Interviewer: The target is a YgiT-type zinc finger domain protein from Bacillota: MGARLENPDKEVSLMKHEYANCSFCGGIVKERLVNVDYRTKNGLVIIENVPAGVCCQCNERYFTAEAAKIMEKLAYISKTPTRVVSVPIRRFSEY

The starting binder is: NEAVFEVTFYDGGSRERLLFYVDARDEREARRLGREAFREFLREPPRNPDYRNYTRIKVKRLRQ

Folding the sequences together gives this model.
């Protein structure tokens, strides 16, 4: 049963971001949610589910200016993070 | 008649490309408006990446 949302229309299209074809290879660019490893001087913050245009052919990623500003705000916010993970570190000299 | 143009800024070392959308009559006007938008963005840019290095620009008209 799910209720039909008023309009699932598509709605897909609501304010959706339309992207030009890829400036690098000409392929189609579609909006996707991507994870970004955002480095700050205080460490690495992983920001999940950032909307970006991703070229289906060469995988270049395109971010709007608004998304870029939001990522920085999230990287520096002082609130408790959603979760924390351990990241192993290796030095090249260990090889 | 105006159309929507996507103006992309990037640096050659390339990680991620930065987009602006402008309404313009042609590509030359879109490039000028995009550079104005980028200059405003640079008044308080995110600290990473260093967007002052994003000196390359491409302009594409969106399909109408």

Designer: Every structure and binding outcome here is predicted, not measured.

Interviewer: The first step edits the binder with R17V, F41H, E44D and L62R. R17 pairs with target E60, F41 and E44 meet target K69, and L62 covers target E18 and A20. What happens?

Designer: The variant is far less likely to bind, by the model. No reliable complex emerges, so contacts cannot reveal which edit matters.

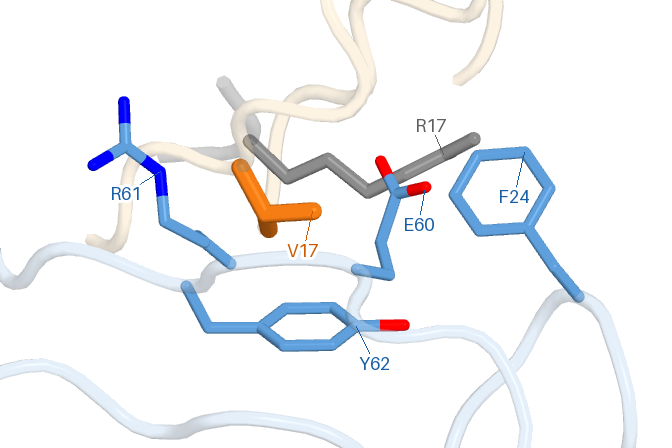
R17V near target E60 and Y62, with the old side chain gray, the new orange and target residues blue. Only one of the repeated predictions is pictured each time, with dashes for its possible hydrogen bonds; the text follows the consensus of the predictions, so the two can differ.

Interviewer: What about E44D and N48D? E44's backbone hydrogen-bonds to target K69, and loop residue N48 bonds to target Y38 and R39.

Designer: Binding becomes less likely in the model. D44 keeps its bond, but D48 loses the one to R39's backbone, perhaps because aspartate's side chain cannot donate a hydrogen bond.

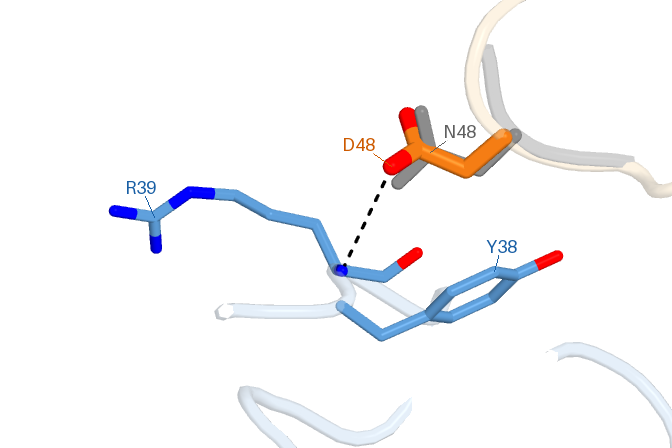
N48D beside target Y38 and R39.

Interviewer: Next come E16K, L19I, E44Y and R47Q. E16 and R47 form salt bridges with target R61 and E72, L19 lies against target Y19 and Y62, and E44 meets target K69.

Designer: The model rates this far less likely to bind. It finds no dependable pose; removing two charge pairs may contribute.

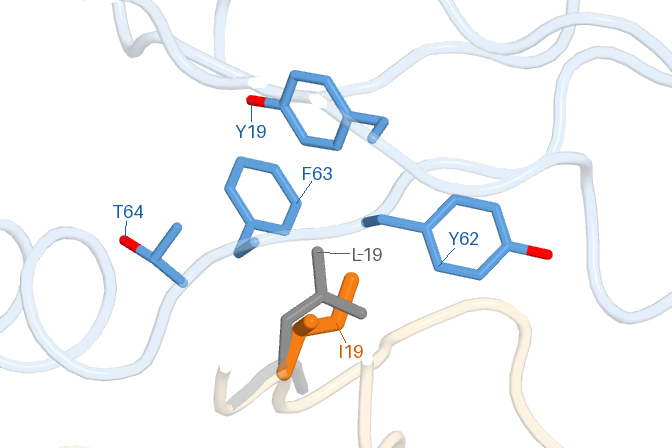
L19I overlaid on the earlier pose, near target Y19 and Y62.

Interviewer: And R17V with P45M? R17, on the second strand, bridges to target E60, while P45 has no steady partner.

Designer: Less likely to bind, by the model. V17 keeps its backbone bonds and M45 reaches the target helix, but that packing apparently cannot replace the lost salt bridge.

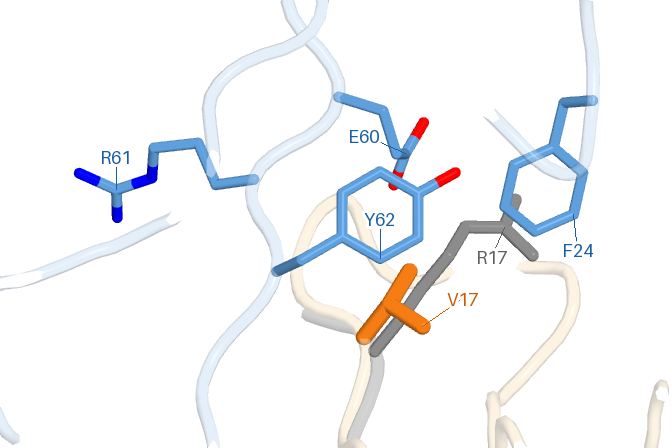
R17V among target F24, E60 and Y62.

Interviewer: Still from the start, what of E6Q, R17K and L19I? E6 bonds to target A20's backbone, while R17 and L19 pair along target R61 to A65.

Designer: This one is more likely to bind, by the model, and becomes the running best. Q6 keeps its bond, K17 keeps the bridge and adds packing against target E60, and I19 trades packing on target F63 for T64. Binder R15 gains a backbone bond to target R61, so together the edits may improve strand pairing.

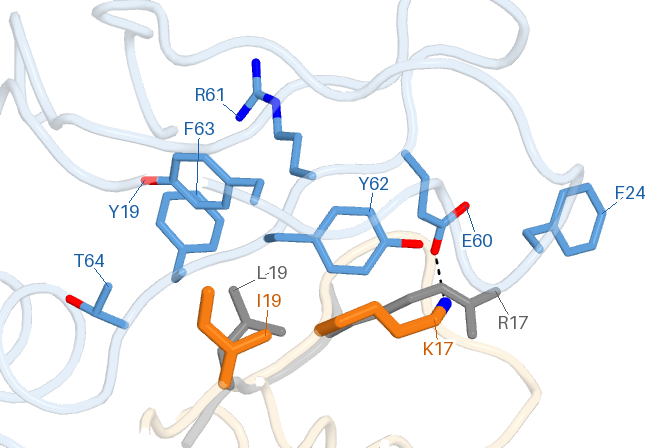
L19I and R17K near target Y19, E60, Y62 and T64.

Interviewer: Now E16Y, K17G, L62M and Q64W. E16 rests on target R61 and F63, K17 pairs with target E60, and L62 contacts target E18, which Q64 only grazes.

Designer: The predicted chance of binding falls. Y16 and M62 still pack, and W64 finds no steady partner. G17 loses the bridge and its packing against target Y62, a plausible cause.

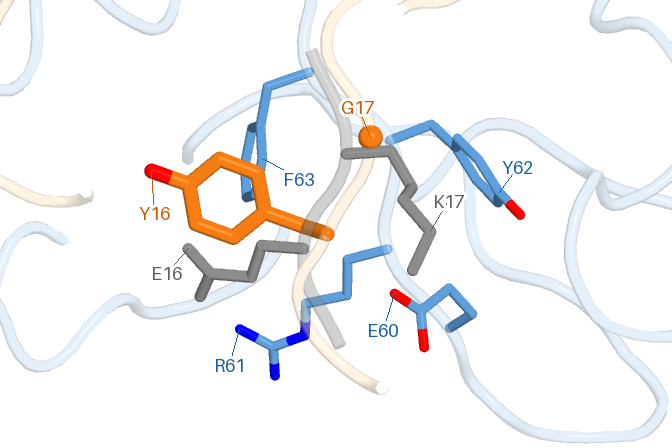
K17G and E16Y along target E60 to F63.

Interviewer: How do P45E and K58L fare? P45 brushes target K69, and K58, on the third strand, leans on target S23.

Designer: They leave the design less likely to bind, by the model. L58 still meets S23, and E45 only skims target E72. Neighbouring binder P46 loses helix contacts, which may be the cost.

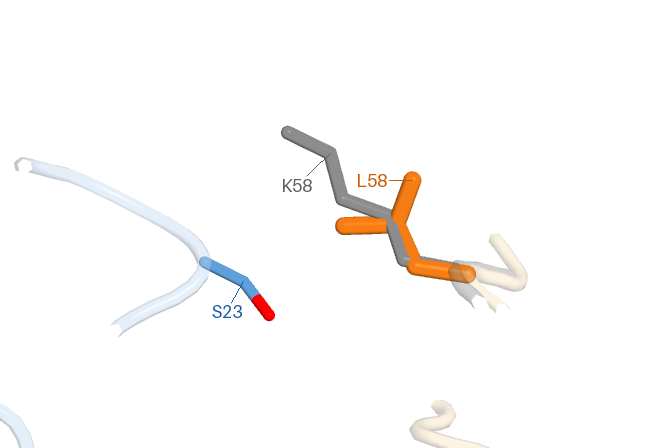
K58L beside target S23.

Interviewer: Then E16D and K60T? E16 lies against target R61 and F63, and K60 touches target A20 and bonds to target N21's backbone.

Designer: The model finds binding more likely, and both edits carry forward. T60 keeps only the A20 contact, while D16 gains a salt bridge with R61. The shorter acid may position its charge better, though neither edit is tested alone.

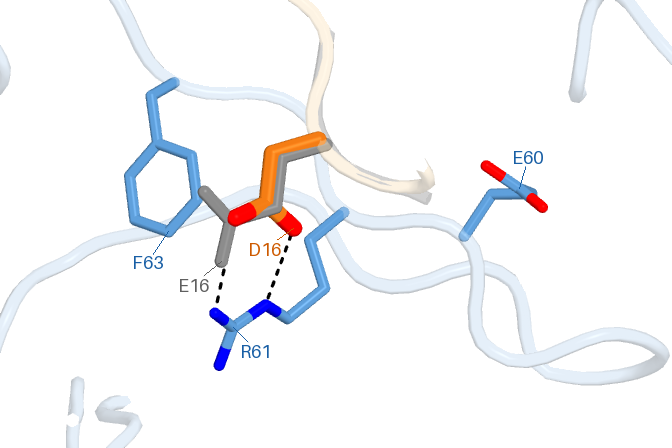
E16D near target R61 and F63.

Interviewer: What about N48I and Y51M in the loop? N48 bonds to target Y38 and R39, and Y51 sits against target A68.

Designer: That pair is predicted less likely to bind. M51 holds its contact and I48 adds packing, but position 48's hydrogen bonds vanish, suggesting that they matter more than extra hydrophobic surface.

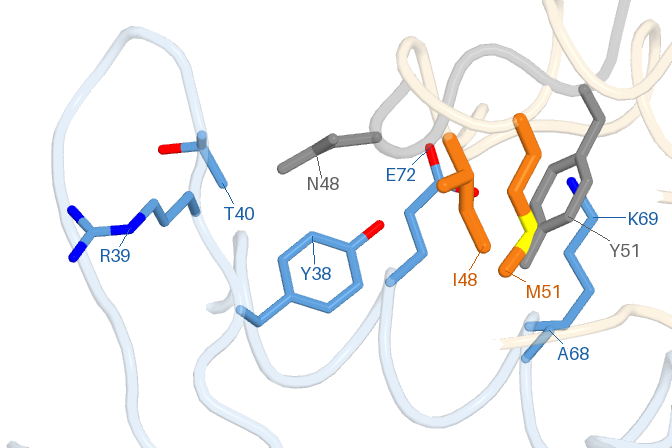
N48I and Y51M near target Y38, R39 and A68.

Interviewer: Take R15F, D16N, Y21F and K58L. R15 and D16 engage target R61, while Y21 and K58 bond to the backbones of target E18 and S23.

Designer: Binding is far less likely, by the model. Those hydrogen bonds disappear, and N16 offers R61 a hydrogen bond in place of a salt bridge. The polar losses probably add up.

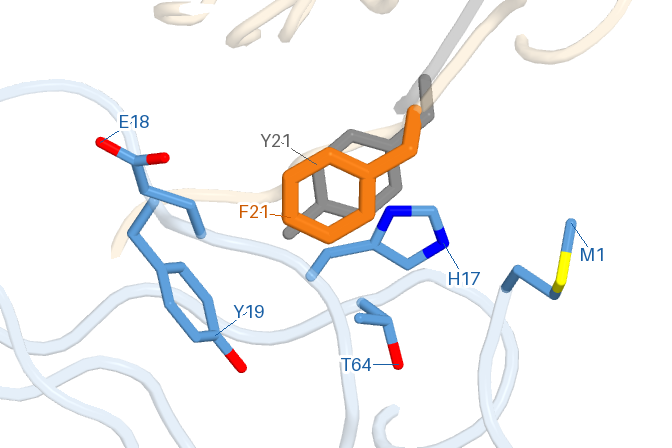
Y21F near target H17, E18 and Y19.

Interviewer: And G12A, F38R and T60K? Only T60 has a steady contact, with target A20.

Designer: The modelled likelihood is about unchanged, so the running best stays. A12 and R38 find no steady partner. K60 adds packing against target S23 as binder K58 loses its bond there, possibly an even trade.

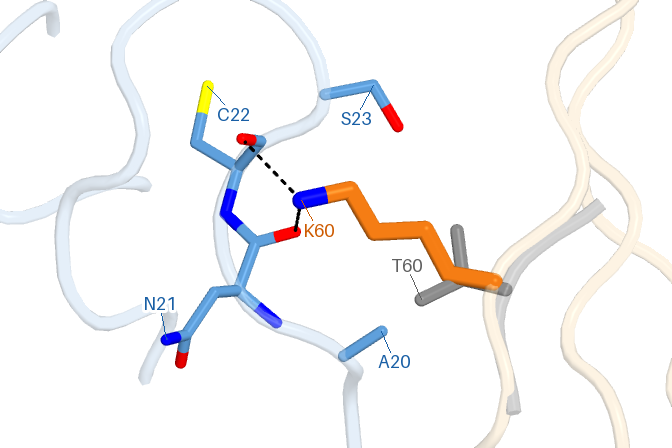
T60K near target A20 and S23.

Interviewer: The next step has Q6Y, K17E, Y21F and P45R. Q6 and Y21 bond to target A20 and E18, K17 pairs with target E60, and P45 grazes target K69.

Designer: By the model, it is far less likely to bind. The pose shifts and those contacts go. Repulsion between binder E17 and target E60 is one possible trigger.

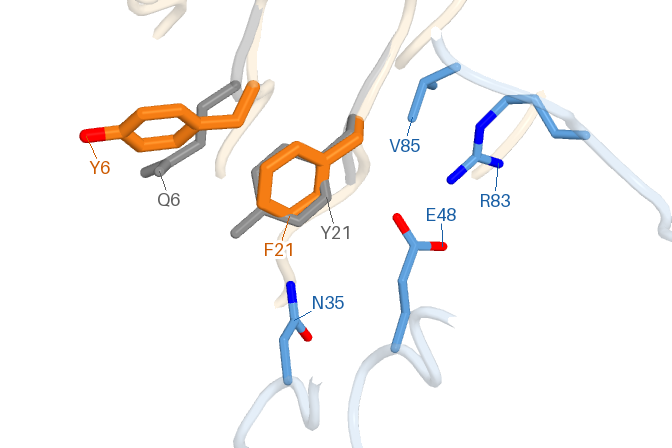
Y21F and Q6Y, with the old binder overlaid on the new pose, near target N35, E48, R83 and V85.

Interviewer: What do Q6D and L18K do? Q6 bonds to target A20's backbone, and L18 touches target A65.

Designer: They make predicted binding far less likely. Without a reliable pose, I can only suspect that new charges suit these alanine surfaces poorly.

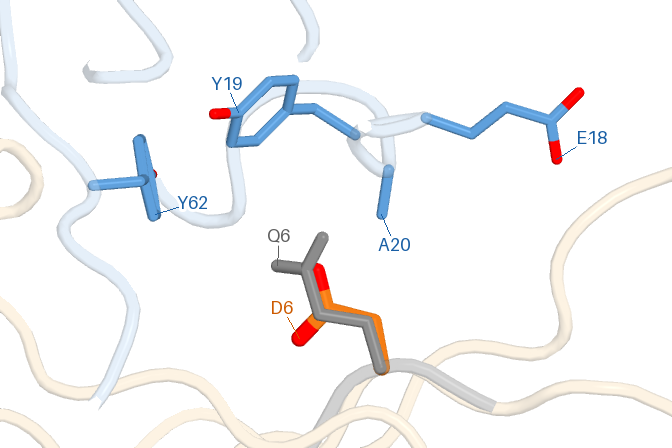
Q6D overlaid on the earlier pose, near target Y19 and A20.

Interviewer: Consider Y10N, Y21T, F38R and P45T. Y21 contacts target H17 and E18, P45 brushes target K69, and the others lack steady partners.

Designer: The design is more likely to bind, by the model, and all four join the running best. T21 hydrogen-bonds to H17, T45 packs against target K69 and E72, and binder E44 gains a salt bridge with K69. N10 and R38 make no steady contact, so the threonines are plausible contributors, though neither is isolated.

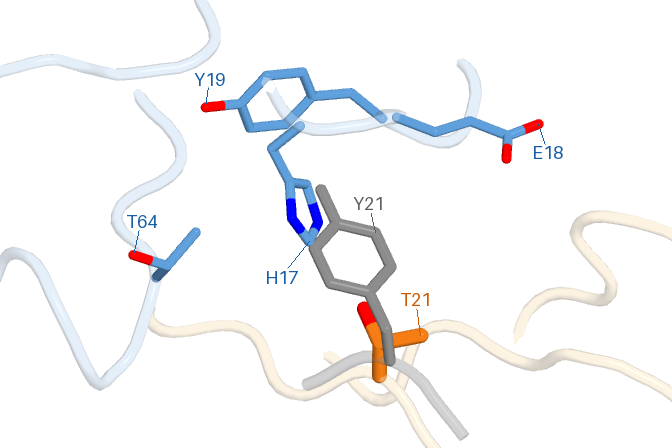
Y21T beside target H17 and E18.

Interviewer: What of D16E, L18I, I19L and T60N? D16 pairs with target R61, L18 skims target A65, I19 nestles against target Y19, Y62 and T64, and T60 touches target A20.

Designer: The model makes that less likely to bind. E16 keeps the bridge and I18 stays peripheral. L19 loses Y62, and N60 swaps A20 for a bond to target N21's backbone, so reduced packing may be responsible.

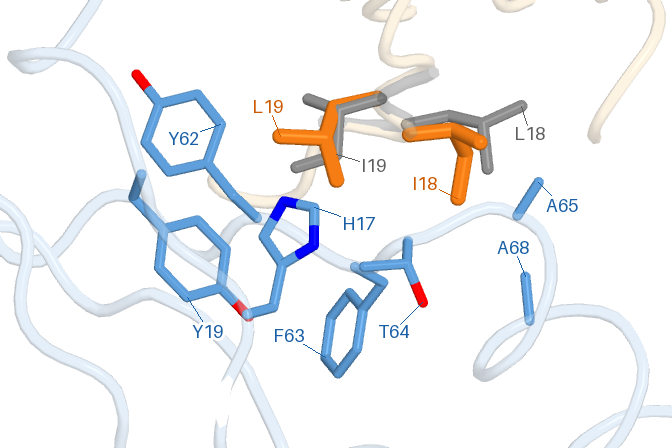
I19L and L18I near target Y19, Y62 and A65.

Interviewer: And T21H with R47I? T21 bonds to target H17, and R47 lies along target E72 and Y76.

Designer: Predicted binding is less likely. I47 preserves its contacts, while H21 switches to target E18's backbone, hinting that the H17 bond is useful.

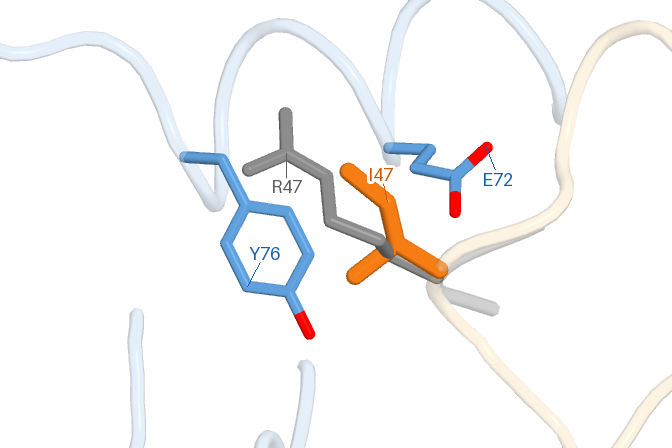
R47I beside target E72 and Y76.

Interviewer: Now R15E, P46L, N48G and R63E. R15 lies against target E60, P46 grazes target E72, N48 bonds to target Y38, and R63 bridges to target E18.

Designer: Far less likely to bind, by the model. L46 gains a backbone bond, but the Y38 bond and E18 bridge are lost. Both new glutamates also sit beside target acids, which probably repel them.

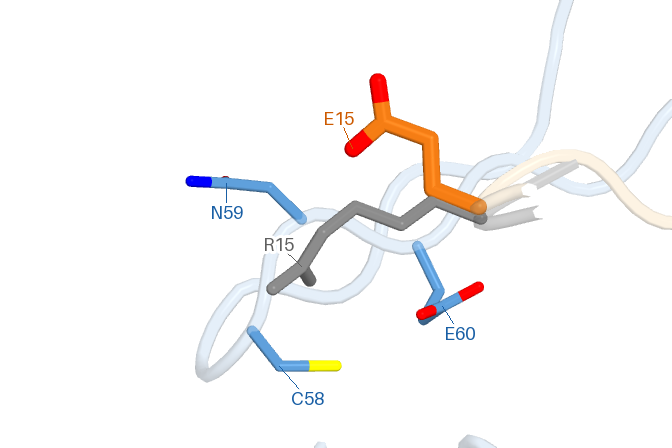
R15E near target C58, N59 and E60.

Interviewer: How about P46G and R47L? P46 brushes target E72, and R47 rests on target E72 and Y76.

Designer: The model sees binding as about equally likely, and the running best stands. G46 stays peripheral, while L47 keeps the packing and adds a backbone bond to Y76. Position 47 seems not to need a charge.

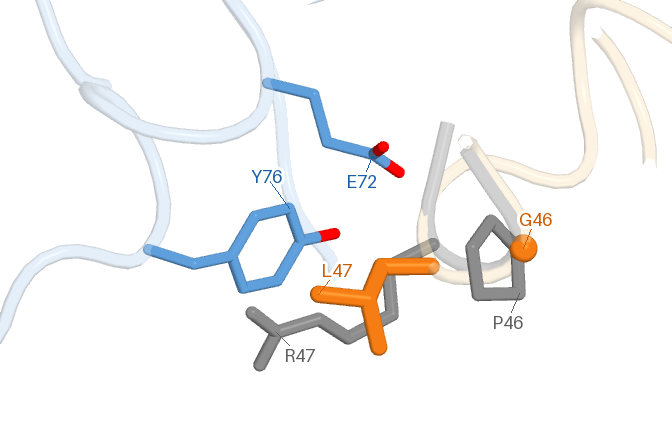
R47L and P46G beside target E72 and Y76.

Interviewer: Then D16E, L18Q and I19F? D16 bridges to target R61, L18 lightly touches target A65, and I19 fits against target Y19 and Y62.

Designer: The computed likelihood of binding drops sharply. E16 loses the bridge, Q18 stays marginal, and F19 keeps its packing. Its bulk may strain the fit, but the contacts don't fully explain so large a fall.

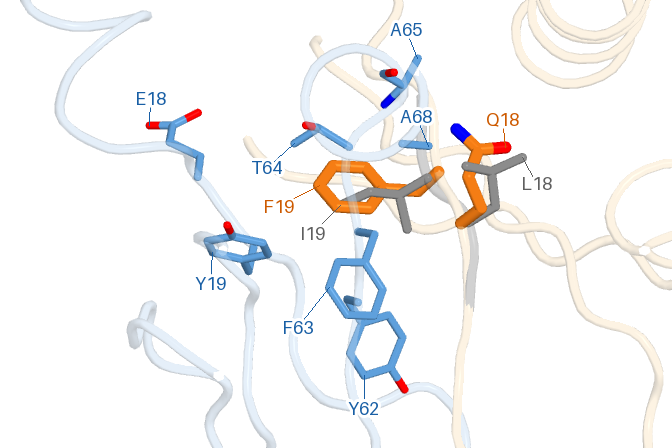
I19F and L18Q near target Y19, Y62 and A65.

Interviewer: Which design is best overall?

Designer: The one carrying E6Q, Y10N, E16D, R17K, L19I, Y21T, F38R, P45T and K60T, which by the model is far more likely to bind than the start: NEAVFQVTFNDGGSRDKLIFTVDARDEREARRLGREARREFLRETPRNPDYRNYTRIKVTRLRQ

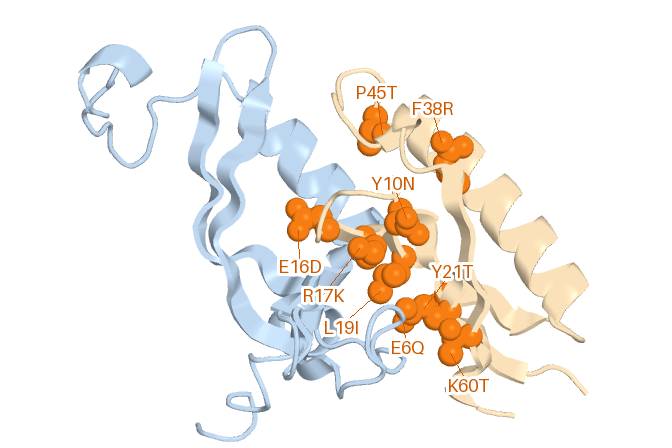
The final complex, with the target pale blue, the binder pale orange and side chains that differ from the start as orange spheres.

Interviewer: What does this target want from a binder?

Designer: The predictions favor a strand whose backbone pairs with target R61, F63 and A65. Along it, they prefer aspartate at 16 for target R61, a positive charge at 17 for target E60, isoleucine at 19 for target Y19 and Y62, and threonine at 21 for target H17.

On one flank, binder F41, E44, T45 and a side chain that packs at 47 hold the target helix, while N48 bonds to target Y38. On the other, binder Q6, K58, T60, L62 and R63 line target E18 to S23.

Because the edits come in groups, these preferences are inferences. The predictions argue against acids at 6, 15, 17, 48 or 63, lysine at 18, an aromatic ring at 19, and trading the polar contacts at 17 or 48 for hydrophobic packing.